The starting design was a helical, arginine-rich minibinder of 69 residues that lay with its second and third helices against its target, a protein listed as a phage protein from Cyclophyllidea, or possibly one domain of it. Every structure and effect described here was predicted by computer, not measured.

Target sequence: MIAIQADSDYEAPPKDEVVVIAELQEFGGYWNMNKETAKMLKVDLGQLTSLKLPEAKNEKVWATLLVIAYLRTCLASKKNEWELVVEKAIDWLTNDQGCCDIEALTQRAEAELKKLI

Starting design: DARRIIRELRRVGRQPDGRDTAREFRRVLRRARRYVRRNPRARRHLQTAYNPVAIRLIRRRRRRRRRRQ

The binder gathered Leu29, Ala32, Arg33, Val36, Leu46, Gln47 and Tyr50 around Phe27, a loop residue of the target. Its Phe25 and Arg26 rested on target Leu84, while its Ile55 and Ile58 met target Val19 and Val18, respectively. Around these nonpolar contacts, binder arginines paired with the target's Asp16, Glu26, Glu81, Glu83, Glu87 and Asp91. Each candidate was made by substituting binder residues in the best design so far and was compared with that design.

The first candidate combined Phe25Val, Leu29Val and Leu46Arg. In the second helix, Phe25 had touched target Leu84, and Leu29 target Phe27 and Lys88; Leu46 had reached Phe27 from the third. The candidate came out far behind in the prediction and could not be placed reliably on the target. Shrinking two hydrophobic side chains while charging another may have undone the packing, though no single substitution could be blamed.

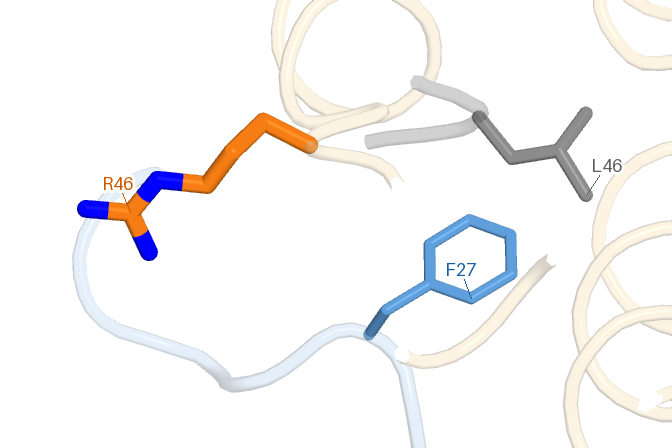
Leu46Arg beside target Phe27, overlaid on the earlier pose, with the old side chain gray, the new one orange and the target blue. These views use one predicted model apiece and draw its polar contacts as dashes; the text follows the consensus of the predictions, so the two can differ.

Ala54Leu enlarged a third-helix residue that had made no consistent contact with the target. It was computed to be favorable and was carried forward. The leucine grazed target Ala22, Leu84 and Val85, while binder Arg33 ceased to lean on target Lys88. The longer side chain probably helped cover a nonpolar patch beyond the reach of alanine.

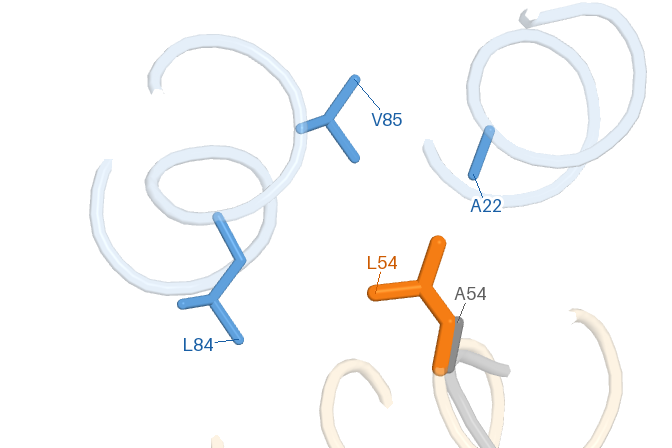
Ala54Leu with target Ala22, Leu84 and Val85.

Tyr50Phe, Arg61Lys and Arg65Lys were made together in the third helix. Tyr50 had lain against target Phe27 and Lys88. Arg61 had hydrogen-bonded to target Asn80, rested on Asn80 and Leu84 and paired with Glu83, and Arg65 had touched target Asn80 and paired with Glu81. The prediction put this candidate behind. Phe50 retained only Phe27, and both salt bridges disappeared, although Lys61 stayed on Asn80 and Lys65 found the backbone of target Ser77. Keeping the positive charges had evidently not been enough to keep the ion pairs.

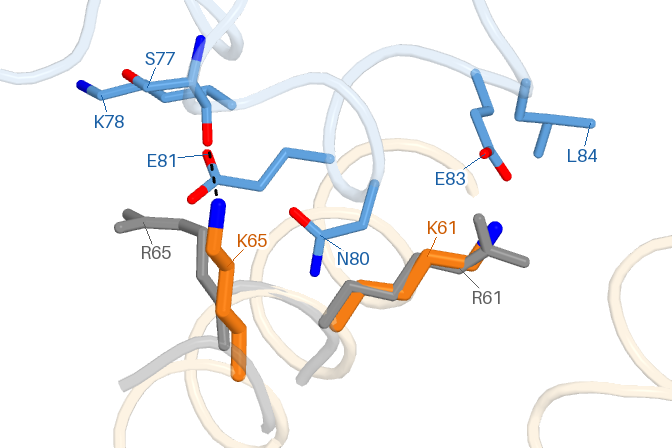
Arg61Lys and Arg65Lys with target Ser77, Asn80, Glu81 and Glu83.

Another third-helix candidate carried Gln47Trp, Ile58Leu and Arg62His. Gln47 had touched target Phe27 and hydrogen-bonded to the target backbone at Gln25 and Phe27. Ile58 had met target Val18 and Glu81, and Arg62 had formed salt bridges with target Asp16 and Glu81. The set was computed to be strongly unfavorable, and no dependable pose emerged. Added bulk, altered branching and lost charge were all plausible causes.

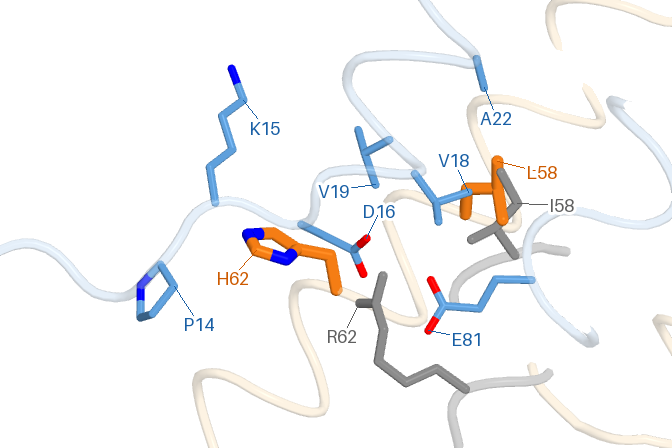
Ile58Leu and Arg62His with target Asp16, Val18 and Glu81.

Ala32Gly, Arg33Leu and Gln47His altered residues that all touched target Phe27. Arg33 had also bonded to the backbone of target Gly28 and paired with Asp91, while Gln47 had held the backbone of the same loop. This combination came out behind. Leu33 and His47 still lay against Phe27 and Gly32 brushed it, but the hydrogen bonds and salt bridge were gone. The loss of these polar contacts may have been responsible.

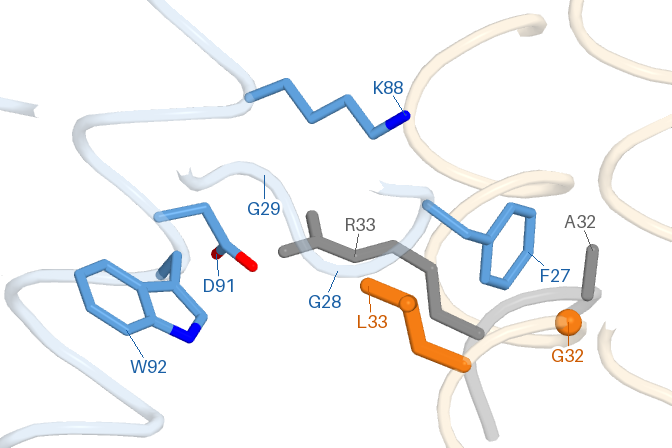
Arg33Leu and Ala32Gly with target Phe27, Gly28, Lys88 and Asp91.

Arg61Leu changed only the arginine that engaged target Asn80, Glu83 and Leu84. The computed effect was unfavorable. Leucine kept a hydrogen bond from its own backbone to Asn80 but none of the side-chain contacts, and binder Tyr50 parted from target Lys88. This polar site appeared to suit a charged hydrogen-bond donor better than a hydrocarbon.

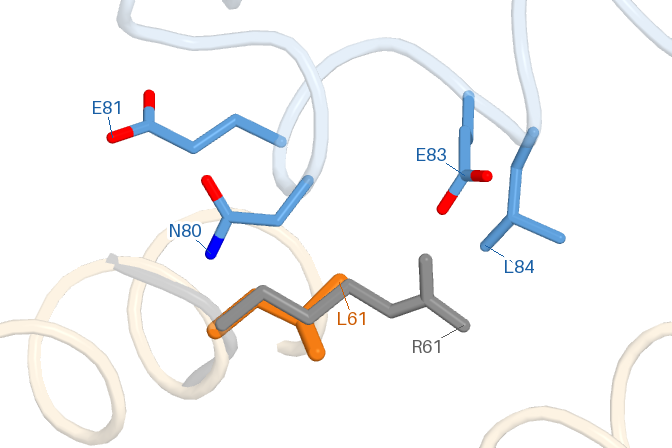
Arg61Leu with target Asn80, Glu81, Glu83 and Leu84.

The next candidate joined Phe25Tyr and Ala32Ser to Arg61Lys. Phe25 had rested on target Leu84, Ala32 on target Phe27, and Arg61 beside target Asn80 and Glu83. It fell behind in the prediction. The binder shifted, leaving Tyr25 and Ser32 without lasting contacts, and its Arg30 and Arg33 replaced Arg26 as partners of target Glu87. Lys61 did pair with Glu83 this time, so the new hydroxyl groups at nonpolar contacts may have contributed, though their effect was not isolated.

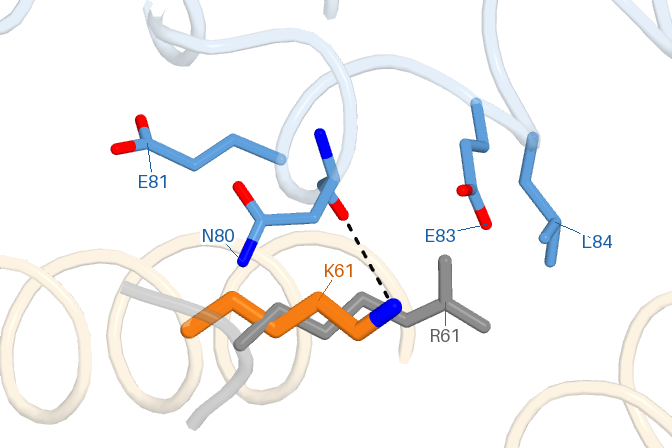
Arg61Lys with target Asn80, Glu81, Glu83 and Leu84.

Asn51Leu replaced a third-helix residue that only skimmed target Glu23. The candidate came out about level and was not kept. Leucine made fuller contact with Glu23, but binder Gln47 lost its hydrogen bond to the backbone of target Phe27. Gain and loss may have canceled, or nonpolar contact with a glutamate may have been worth little.

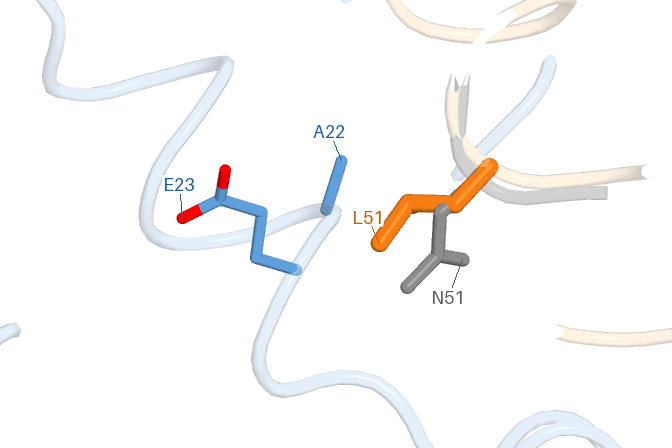
Asn51Leu with target Ala22 and Glu23.

Leu54Trp, Ile58Lys and Arg65His followed. Leu54 had lightly touched target Ala22, Leu84 and Val85, Ile58 had lain on target Val18 and Glu81, and Arg65 had engaged target Asn80 and Glu81. The prediction placed the candidate far behind, with no trustworthy arrangement of the complex. Tryptophan may have been too large for the space and lysine ill suited to the neighborhood of Val18, while a mostly neutral histidine would be a poor partner for Glu81.

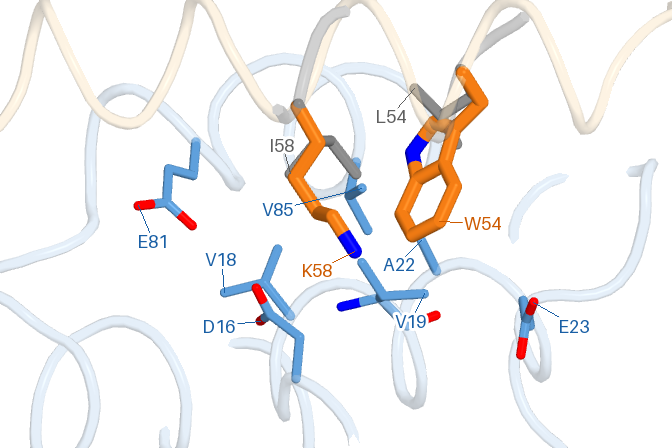
Ile58Lys and Leu54Trp, overlaid on the earlier pose, with target Val18, Ala22, Glu81 and Val85.

Gln47Met exchanged the amide that bonded to the target backbone at Gln25 and Phe27 for a nonpolar side chain of similar length. It was computed to be unfavorable. Methionine lay against target Glu26 and Phe27 without either hydrogen bond, and its packing apparently did not make up for them.

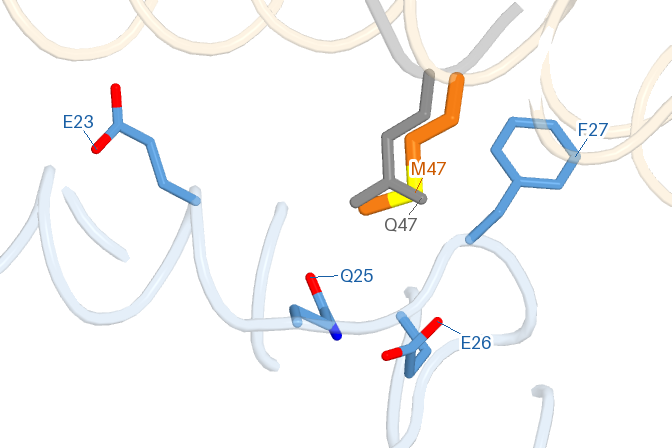
Gln47Met with target Gln25, Glu26 and Phe27.

Arg43Gln removed the charge from a third-helix residue that paired with target Glu26 and touched Phe27. The prediction was essentially unchanged, and the arginine was retained. Glutamine preserved the contact with Phe27 without the salt bridge, suggesting that this ion pair contributed little.

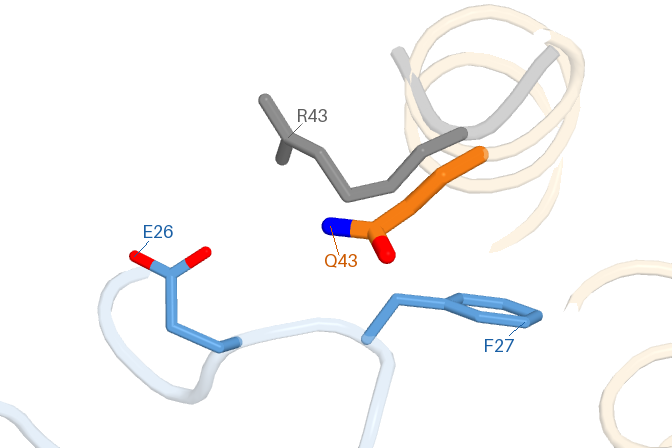
Arg43Gln with target Glu26 and Phe27.

Arg61Val put a short, branched side chain where arginine had met target Asn80, Glu83 and Leu84. This candidate came out behind. Valine touched target Asn80 and Glu81 but made no polar bonds, and a new salt bridge from binder Arg37 to target Asp96 did not compensate. As with leucine, the likely cost was the loss of arginine's bonds to Asn80 and Glu83.

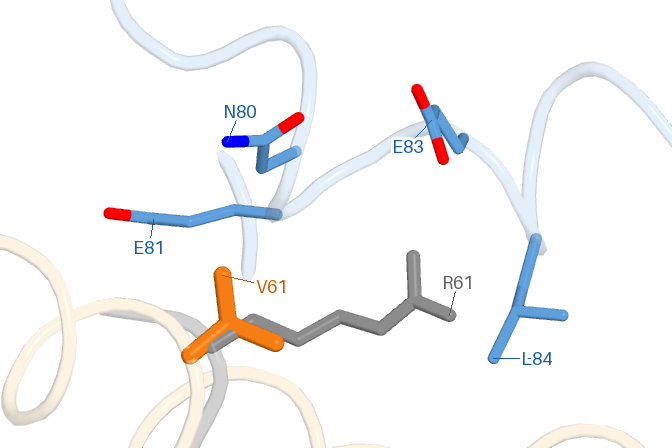
Arg61Val with target Asn80, Glu81, Glu83 and Leu84.

Gln47Asp placed a shorter, acidic residue where glutamine had held the target loop at Gln25 and Phe27. Its computed effect was strongly unfavorable. Aspartate still touched Phe27 and bonded to its backbone, but sat close to the negative charge of target Glu26, and binder Arg62 lost its salt bridge to target Glu81. Charge repulsion would explain why aspartate fared worse than methionine.

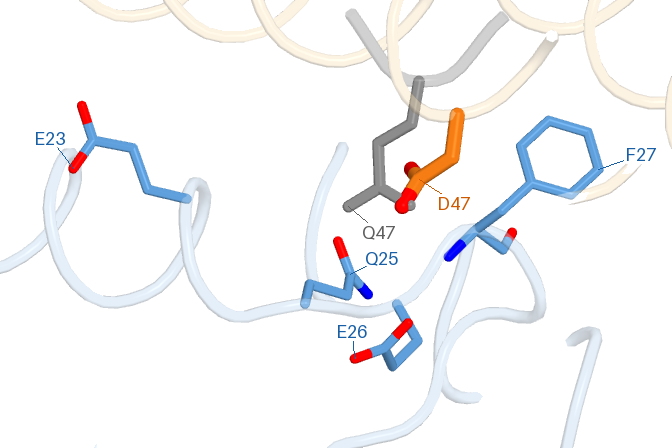
Gln47Asp with target Glu23, Gln25, Glu26 and Phe27.

Ala32Asp introduced a carboxylate into the second helix, where a methyl group had met target Phe27. The candidate finished far behind in the prediction. Asp32 found no stable partner, binder Phe25 left target Leu84, and binder Arg43 separated from target Glu26. A charge was probably costly to accommodate in the hydrophobic cluster, particularly facing an acidic surface.

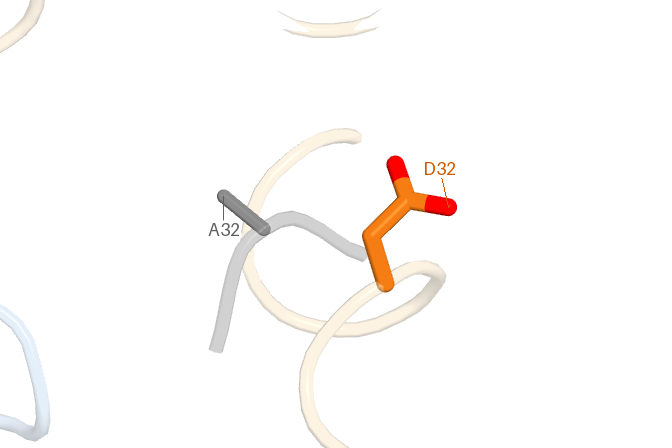
Ala32Asp, with the old binder overlaid on the new pose and no target residue near enough to draw.

Arg64Ala trimmed a residue near the end of the third helix that had no regular contact with the target. It came out ahead in the prediction and joined Ala54Leu in the best design so far. Alanine made no regular contact either, so the interface did not explain the gain. A steadier helix, with less repulsion among crowded arginines, was one possibility.

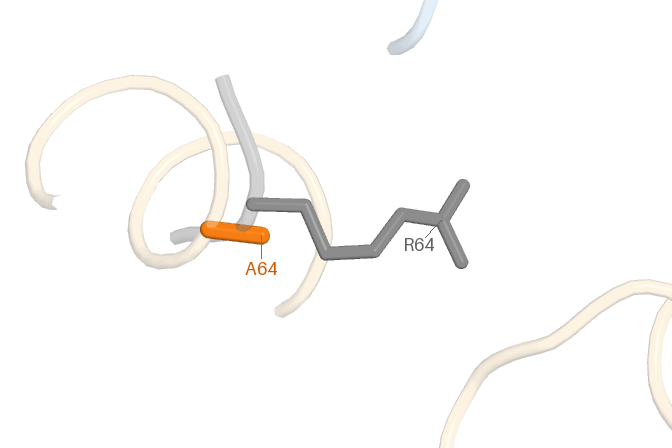
Arg64Ala, with no target residue near enough to draw.

Arg37Val replaced a second-helix arginine that, in this design, paired with target Asp96. The substitution was computed to be about neutral and was not adopted. Valine did not engage the target, which suggested that this outlying salt bridge was dispensable.

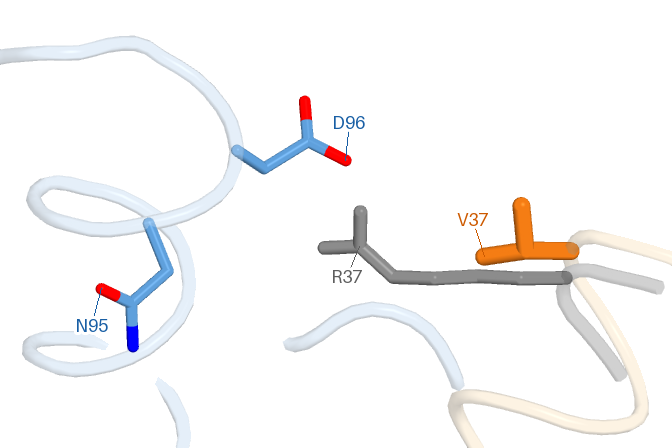
Arg37Val with target Asn95 and Asp96.

Ala32Gly, Gln47His and Val53Ala were tried together. Ala32 had touched target Phe27, Gln47 had both touched it and bonded to its backbone, and Val53, in the third helix, had no persistent target contact. The candidate came out ahead, and all three substitutions were carried forward. His47 lay against target Glu26 and Phe27, Gly32 grazed Phe27, and Ala53 stayed clear. Binder Arg43, Leu54 and Arg59 gained packing against target Phe27, Leu84 and Val19, respectively, although binder Arg62 lost its salt bridge to target Glu81. A subtly better fit may have been responsible. Ala32Gly and Gln47His had earlier fallen behind alongside Arg33Leu, so keeping Arg33 or adding Val53Ala may have mattered, but the parent designs also differed and no substitution could take sole credit.

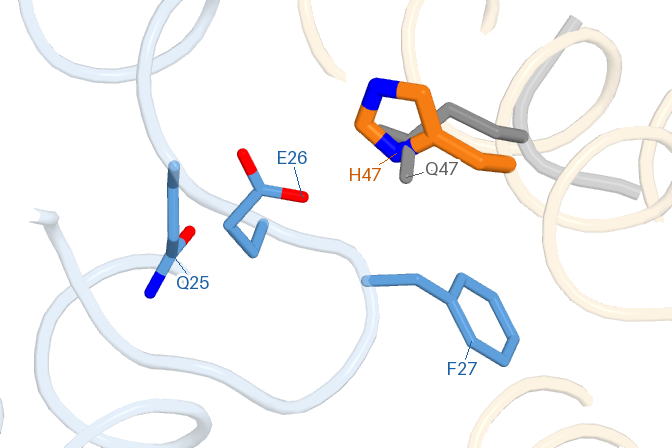
Gln47His with target Gln25, Glu26 and Phe27.

Arg33Met replaced the arginine that now rested on target Phe27, bonded to the target backbone at Gly28 and Lys88, and paired with Asp91. It was computed to be unfavorable. Methionine kept only the contact with Phe27. It seemed able to stand in for arginine's hydrocarbon stem but not for its guanidinium head, in keeping with the earlier candidate containing Arg33Leu.

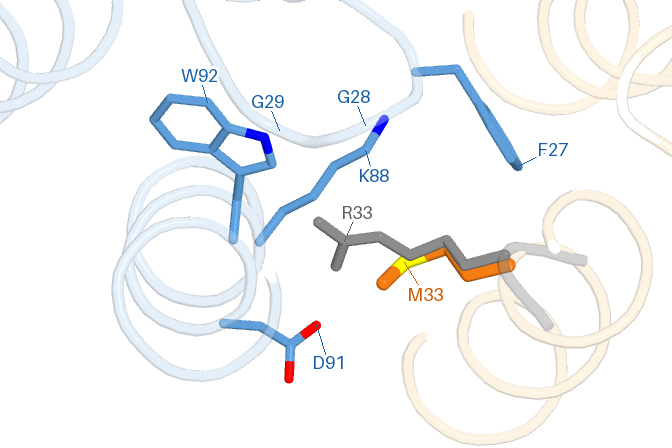
Arg33Met with target Phe27, Gly28, Lys88 and Asp91.

The best design overall carried Ala32Gly, Gln47His, Val53Ala, Ala54Leu and Arg64Ala. It came out far ahead of the starting design, and its interface was predicted with confidence.

Final design: DARRIIRELRRVGRQPDGRDTAREFRRVLRRGRRYVRRNPRARRHLHTAYNPALIRLIRRRRRARRRRQ

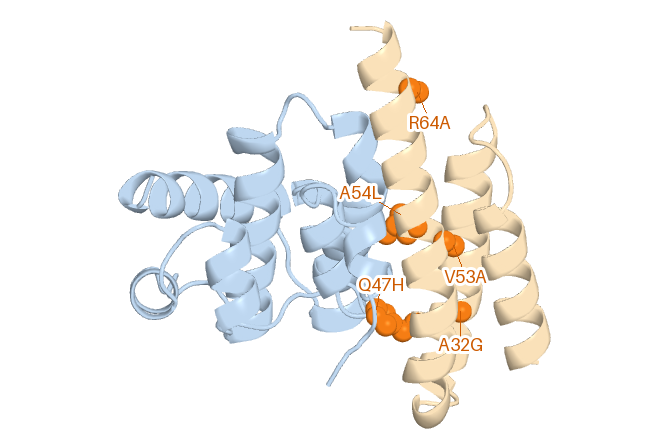
The final complex, with the target pale blue, the binder pale orange and the side chains that differ from the start as orange spheres.

The predictions favored a binder that enclosed target Phe27 with hydrophobic and aromatic side chains, here Leu29, Val36, Leu46 and Tyr50, and covered target Leu84, Val19 and Val18 with its Phe25, Leu54, Ile55 and Ile58. Of these, only leucine at position 54 was shown to help on its own; the case for the others rested on contacts or combined substitutions. Arginine was preferred at binder positions 33 and 61, where it joined hydrogen bonds to the target backbone with salt bridges to Asp91 and Glu83. Binder Arg26, Arg62 and Arg65 also met target acids, whereas the charges at positions 37 and 43 could be spared and alanine was better at 64.

Beside the target's Phe27 loop, the favored designs had alanine or glycine at binder position 32 and glutamine or histidine at 47. The predictions weighed heavily against aspartate at either site, and against combinations that resized the central hydrophobic residues while placing a charge among them.